# A nanobody against the helical face of a Sporomusa VRR-NUC protein

A tyrosine projects from a helix at the center of this site on the VRR-NUC domain-containing protein from Sporomusa. Isoleucines lie beside it, and loops from both ends of the target chain border the site. All structures and binding outcomes described here are computed predictions rather than measurements.

Target sequence: MDNFLRIQKQPEPSETEILRGIRQYLQIHGWFVIRHHQGLGSHKGLSDLTAIRNGVTVYIEVKKPKGYQSSAQKKFQADVEVHGARYILAKGIEDIKCLCDRVG

Starting nanobody (VHH): QVQLQESGGGLVQAGGSLRLSCAASGTSGRILIMGWYRQAPGKERELVASILLGIIPNYADSVKGRFTISRDNAKNTVYLQMNSLKPEDTAVYYCAVEVYSRGRGGKSYDYWGQGTQVTVSS

Here is the predicted structure of the unmutated complex.
Amino acid sequence: MDNFLRIQKQPEPSETEILRGIRQYLQIHGWFVIRHHQGLGSHKGLSDLTAIRNGVTVYIEVKKPKGYQSSAQKKFQADVEVHGARYILAKGIEDIKCLCDRVG
Amino acid sequence: QVQLQESGGGLVQAGGSLRLSCAASGTSGRILIMGWYRQAPGKERELVASILLGIIPNYADSVKGRFTISRDNAKNTVYLQMNSLKPEDTAVYYCAVEVYSRGRGGKSYDYWGQGTQVTVSS
């Protein structure tokens, strides 16, 4: 038997799993992706990822489907958007596909 | 050219189960996403479930806890196990895949199967 098939039960993914998938997907599509870790000295509300391609900067906050932004995250979004960056609240890969080149 | 062959549809009574499968062939790139969409008469096509990079599932709220998506990476085949079926699950189910190819400037191509009918009677 050349195939070790396992029917994998797929519970709802964690935010960490969604984030890893989005990061890898964007990297495959040529984005430079920075993963941010919250700690002392981090900007309040800093998004999970920053993605950069061809001079375009996108801040990406990853949430479970029923998750929502904190007040600090909403302020961060407003601040980066006022300064000309894009911000995406991503609850899954469908929210990210718009950043990638697709054939019609 | 990538071709998708769905199977496993049919008529089932409410509460029953079906397992859909979709085999992808002819790929010349990397399959990044495989999944299932459905379309009922008079409704827009909607995502049912997808699996990103063979490991990260995404489910529509209406099917969570009842449907399970899985992928056999060696066979480029995706499965949808559908349990506790309801009449509102009646639809044509379409397999869909995203294939990424660097050979033409690093673009993704979306491919769709012909569809398989699932009918759930009360």

Residues are numbered sequentially along each chain, without an antibody numbering scheme. Each step mutates the running best and is compared with it.

## The bordering loops

Step 1 combines P57F, Y59L and S108F. In CDR2, Pro57 rests against target Gln10 and Pro13, and Tyr59 hydrogen-bonds to the Gln10 backbone. In CDR3, Ser108 hydrogen-bonds to target His29 and pairs backbones with Asp101 and Val103. Binding-wise, the variant is predicted to be severely impaired, and the starting design stays. No reliable pose emerges. Phenylalanine may crowd position 108, but the mutations cannot be judged separately.

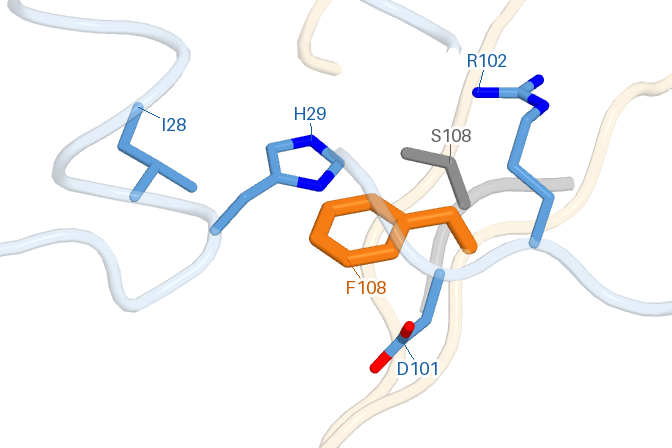
S108F near target Ile28, His29, Asp101 and Arg102, with the old side chain gray, the new one orange and target residues blue. Throughout, dashed lines are the polar contacts of just the one model drawn; the text goes by what most predictions agree on, which may be fewer bonds.

Step 2 pairs I56L in CDR2 with D110I in CDR3. Ile56 only grazes target Pro13, Glu17 and Gly21, while Asp110 forms a salt bridge with target Arg102. The predicted effect on binding is favorable, and both mutations are carried forward. Leu56 settles against target Pro13 and Ile18, while Ile110 lies against Arg102 and Gly104 and forms a backbone hydrogen bond with Val103. This closer fit plausibly outweighs losses that include the salt bridge and the hydrogen bond from binder Tyr37 to target Glu94.

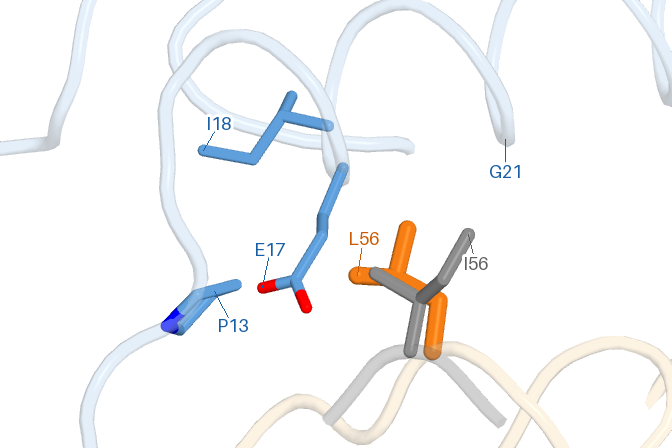
I56L beside target Pro13, Glu17, Ile18 and Gly21.

## The helical face around target Tyr25

Step 3 introduces R30I and L52T. Arg30 in CDR1 brushes target Ile28, and Leu52 in CDR2 covers target Gly21, Tyr25 and Ile93. Should the binder carry both mutations, its affinity is expected to fall, so neither is kept. Ile30 now leans on Ile28, but Thr52 retains only Ile93. Uncovering the helix may cost more than the contacts gained elsewhere repay.

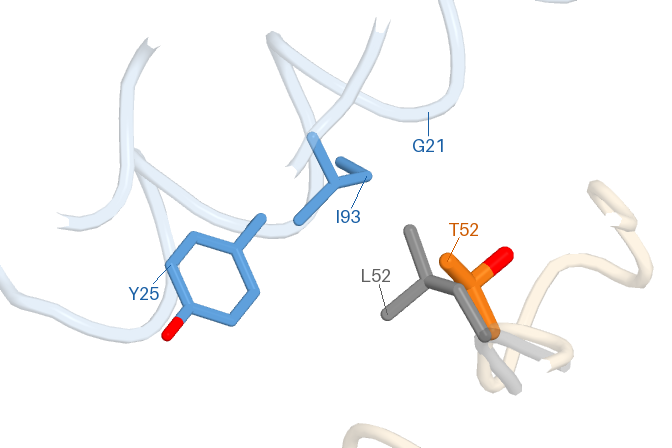
L52T with target Gly21, Tyr25 and Ile93.

Step 4 makes L52A, Y109K and I110G. Binder Leu52 sits on the helical face, Tyr109 rests on target Val103, and Ile110 runs along target Arg102 to Gly104. Consider the combination, which is predicted to worsen binding greatly and is discarded. The variant cannot be placed with confidence. Removing nonpolar bulk from CDR2 and CDR3 together is a likely cause.

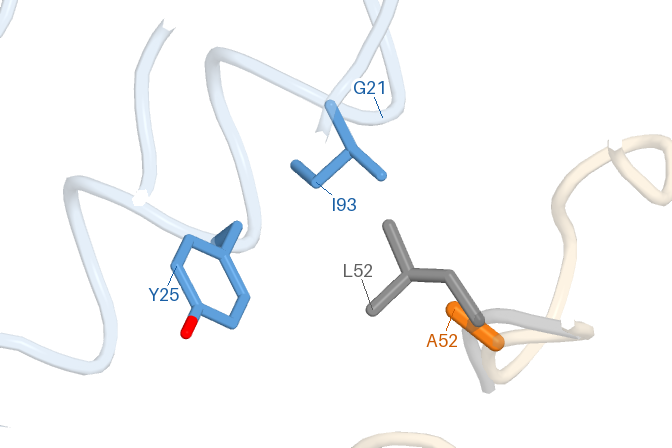
L52A laid onto the earlier design's pose, with target Gly21, Tyr25 and Ile93.

Step 5 tests I33E in CDR1 with E98Y in CDR3. Both original residues lie against target Tyr25, and Glu98 also hydrogen-bonds to it and forms a salt bridge with target Arg102. Where these mutations are made, modelled affinity drops steeply, and the running best stands. The pose shifts, and Tyr98 contacts Arg102 without the charge pairing. Glu33 forms a salt bridge with target Lys97 but approaches the like-charged Glu94. Repulsion and lost contact with Tyr25 could both contribute.

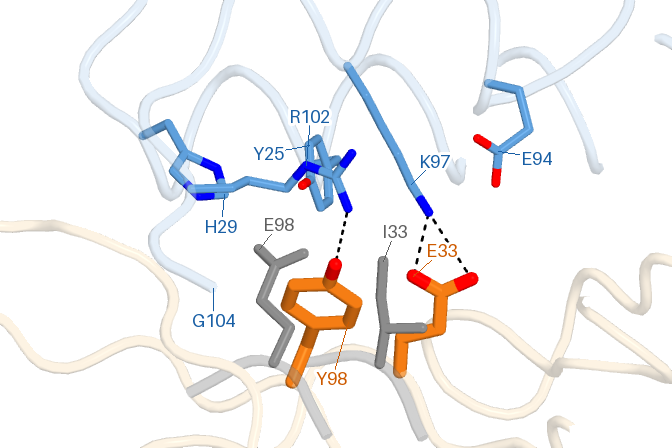
E98Y and I33E among target Tyr25, His29, Glu94, Lys97 and Arg102.

Step 6 applies I33L alone, replacing the binder isoleucine that touches target Tyr25. The mutation is worth a look because it leaves predicted binding about the same, although it is not adopted here. Leu33 keeps Tyr25 and also reaches target Ile93. The position seems to tolerate an aliphatic isomer, with no evident benefit from the added contact.

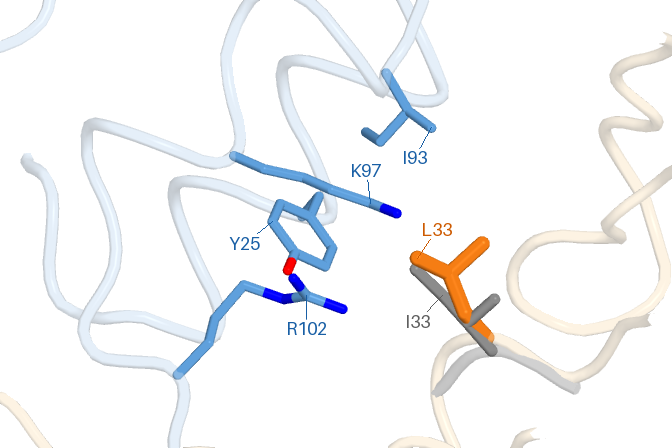
I33L with target Tyr25, Ile93, Lys97 and Arg102.

Step 7 joins L52D to Y100W. Binder Leu52 covers target Gly21, Tyr25 and Ile93, while Tyr100 in CDR3 lies against target Ile28 and His29 and hydrogen-bonds to the Ile28 backbone. In predicted binding, the variant is badly impaired, and it is dropped. No dependable pose is available. Burying a carboxylate on a nonpolar surface is usually costly, and tryptophan lacks the tyrosine hydroxyl, so either mutation could be responsible.

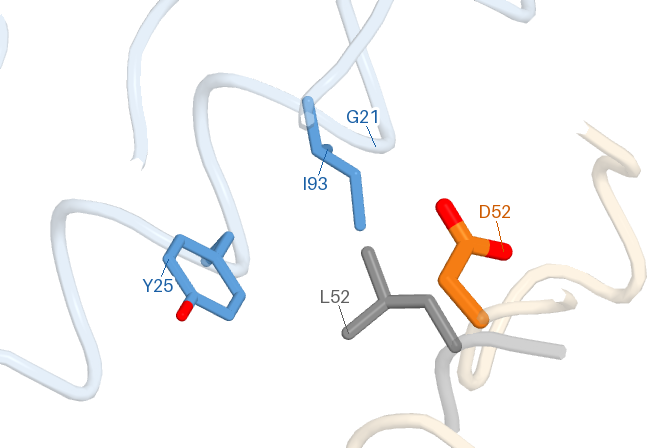
L52D near target Gly21, Tyr25 and Ile93.

Step 8 makes I33M, again at the CDR1 contact with target Tyr25. The computed effect on binding is detrimental, so Ile33 remains. Met33 extends to target Ile93 and Lys97 and leaves Tyr25. Since isoleucine and leucine both touch that ring, contact with it may be what matters most at this position.

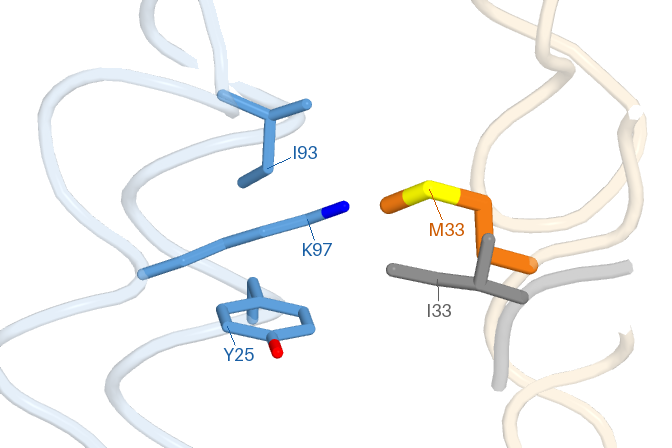
I33M beside target Tyr25, Ile93 and Lys97.

Step 9 introduces L52F, exchanging the binder leucine over target Gly21, Tyr25 and Ile93. Should the binder carry L52F, its affinity is expected to rise, and the variant becomes the running best. Phe52 keeps those partners and adds target Gln24 and Ile28, while binder Leu56 now reaches Ile93. Glycine has no side chain, so Gly21 probably leaves a hollow that a broad nonpolar ring fills more completely.

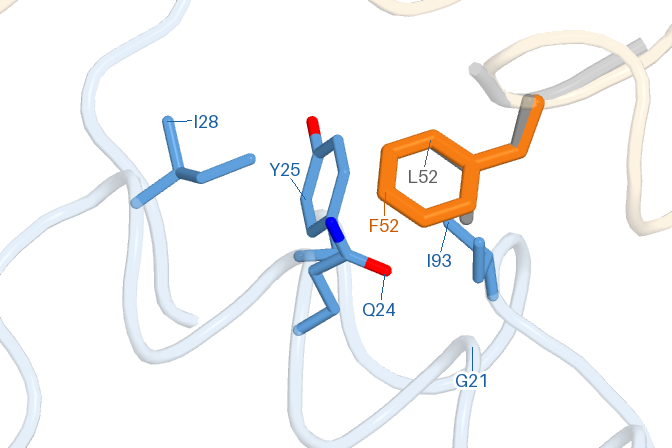
L52F among target Gly21, Gln24, Tyr25, Ile28 and Ile93.

## The helix and the adjoining loops

Step 10 tests S108K. Binder Ser108 hydrogen-bonds to target His29, rests on Arg102 and pairs backbones with Asp101 and Val103. Where S108K is made, predicted affinity falls sharply, and serine is retained. Lys108 trades these contacts for a hydrogen bond to target Tyr25. Binder Glu98 switches its salt bridge from target Arg102 to Lys97, and binder Tyr109 loses Val103. A long cationic side chain appears to disturb the close pairing of CDR3 with the target's C-terminal loop.

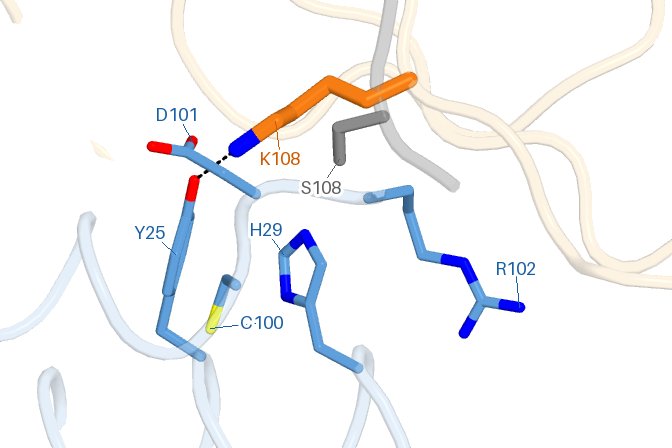
S108K with target Tyr25, His29, Asp101 and Arg102.

Step 11 combines F52Y and E98Q. Binder Phe52 spans the helical face, and Glu98 links target Tyr25 and Arg102. The pair deserves a look because, conservative as it seems, it greatly impairs predicted binding and is rejected. No trustworthy pose results. The added hydroxyl may fit poorly against the helix, or the neutral amide may lose an important salt bridge; this step cannot distinguish the two.

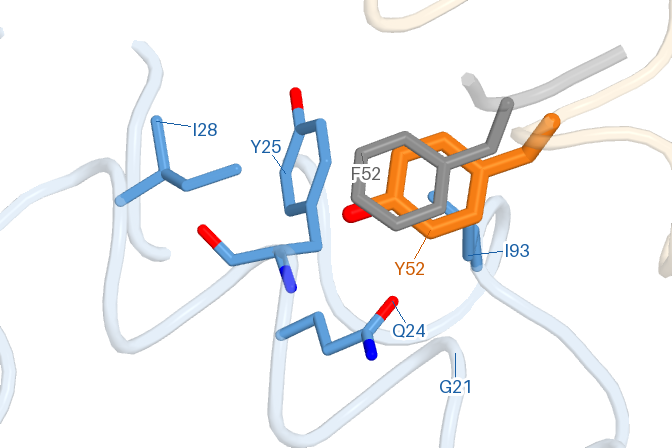
F52Y near target Gly21, Gln24, Tyr25, Ile28 and Ile93.

Step 12 makes L32V and F52L. Leu32 in CDR1 touches target Tyr25 and Ile28, both of which binder Phe52 also contacts. Consider this pair, which worsens modelled binding and is not carried forward. Val32 keeps its partners, whereas Leu52 gives up target Gln24 and Ile28, and binder Leu56 loses Ile93. Reversing step 9 probably explains the decline, although L32V may contribute.

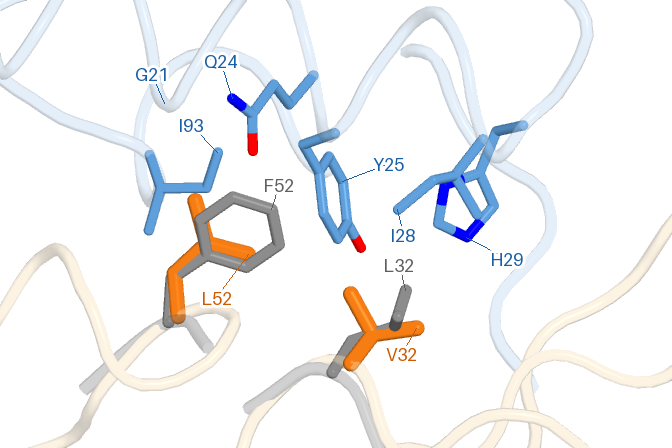
F52L and L32V with target Gly21, Gln24, Tyr25, Ile28, His29 and Ile93.

Step 13 alters CDR2 with F52L, L56I and P57D. Phe52 covers the helix, Leu56 contacts target Pro13, Ile18 and Ile93, and Pro57 skims Pro13. Binding-wise, the variant is predicted to be much weaker, and it is set aside. Leu52 again covers less, Ile56 retains only Pro13, and Asp57 remains marginal. The larger loss than in step 12 suggests a further cost at position 56, position 57 or both.

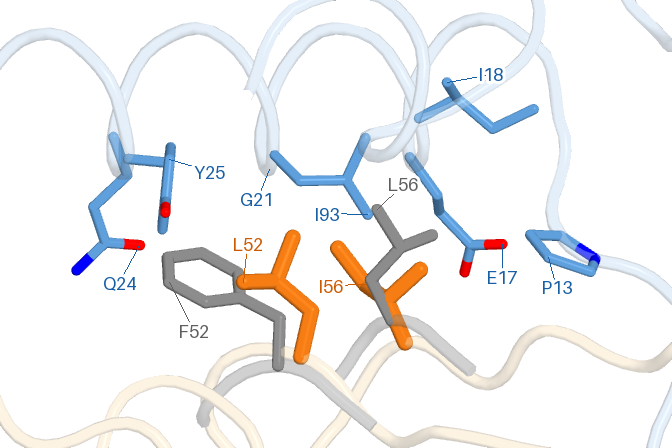
F52L and L56I with target Pro13, Ile18, Gly21, Gln24, Tyr25 and Ile93.

Step 14 applies F52K alone, replacing the binder ring that lies over target Gly21 and Tyr25. The predicted effect on binding is strongly detrimental, and Phe52 stays. The variant has no well-defined pose. Lysine presumably loses the broad contact surface while bringing a charge onto a largely nonpolar patch.

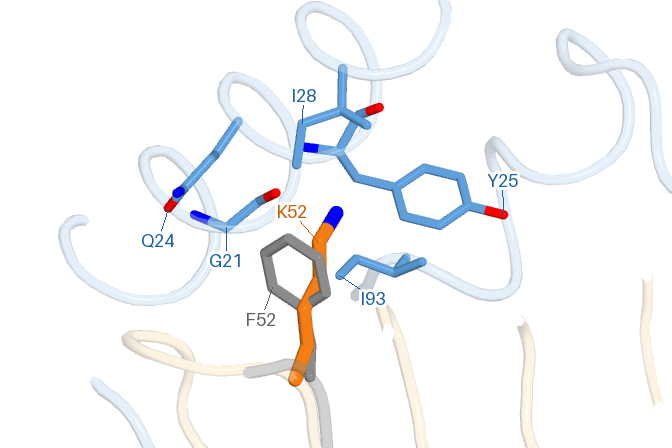
F52K laid onto the earlier design's pose, with target Gly21, Gln24, Tyr25, Ile28 and Ile93.

Step 15 introduces E98R at the binder glutamate that hydrogen-bonds to target Tyr25 and pairs with Arg102. Should the binder carry E98R, its affinity is expected to plunge, so the running best is unchanged. No credible complex is obtained. The likely reason is that a bulkier, positive side chain turns attraction to Arg102 into repulsion, consistent with the other variants that lack the carboxylate.

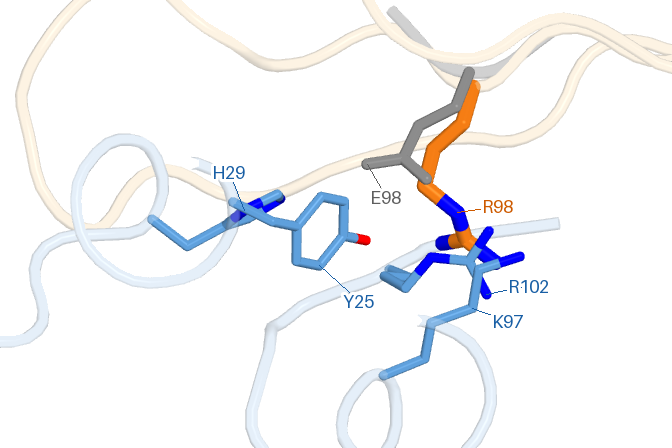
E98R laid onto the earlier design's pose, with target Tyr25, His29, Lys97 and Arg102.

## The helical face and the N-terminal loop

Step 16 combines I33L, I55R and Y59I. Binder Ile33 touches target Tyr25; in CDR2, Ile55 grazes target Gln24, and Tyr59 lies against Gln10 and hydrogen-bonds to it. Where these mutations are made, predicted affinity climbs, and all three are kept. Leu33 holds Tyr25, Arg55 has no persistent partner, and Ile59 scarcely reaches Gln10, so their own contacts do not explain the gain. Nearby resettling may help: binder Leu56 meets target Glu17, Pro57 meets Gln10, and framework Lys64 forms a salt bridge with Glu12. No single mutation can be credited.

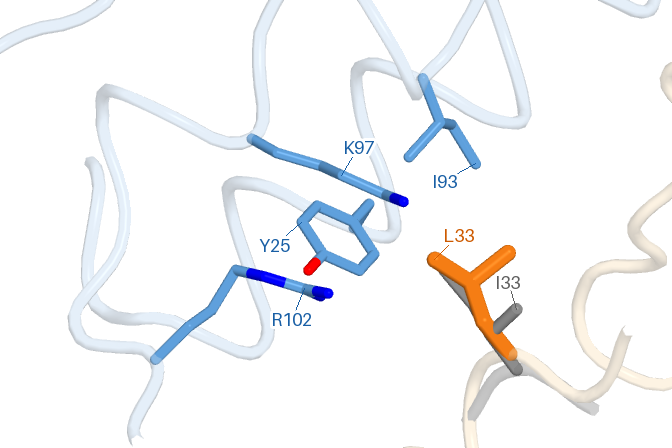
I33L beside target Tyr25, Ile93, Lys97 and Arg102.

## The whole interface

The step 16 variant is the best overall. It carries I33L, L52F, I55R, I56L, Y59I and D110I, has a confidently modelled interface, and is predicted to bind far better than the starting design.

Final sequence: QVQLQESGGGLVQAGGSLRLSCAASGTSGRILLMGWYRQAPGKERELVASIFLGRLPNIADSVKGRFTISRDNAKNTVYLQMNSLKPEDTAVYYCAVEVYSRGRGGKSYIYWGQGTQVTVSS

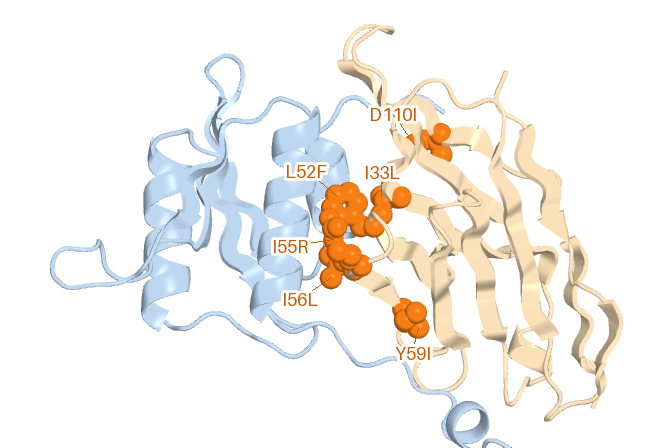
The final complex, with the target pale blue, the binder pale orange and side chains that differ from the start as orange spheres.

On the helical face, the predictions favor nonpolar coverage. Binder position 52 does best with phenylalanine over target Gly21, Gln24, Tyr25 and Ile93, and position 33 accepts isoleucine or leucine against Tyr25. At the edges, binder Leu56 near target Pro13 and Ile18, and binder Ile110 along the C-terminal loop, are favored as a pair. The preferred polar anchors are binder Glu98, whose carboxylate engages target Tyr25, His29 and Arg102, and the small Ser108, which pairs backbones with target Asp101 and Val103. Binder Leu32, Tyr100 and Tyr109 complete the surface, although none is tested alone.

The predictions disfavor lysine at binder positions 52 and 108, arginine at 98 and methionine at 33. Combined mutations also argue, less directly, against small or polar residues at 52, neutral replacements at 98, an acid at 33 and aromatic bulk at 108.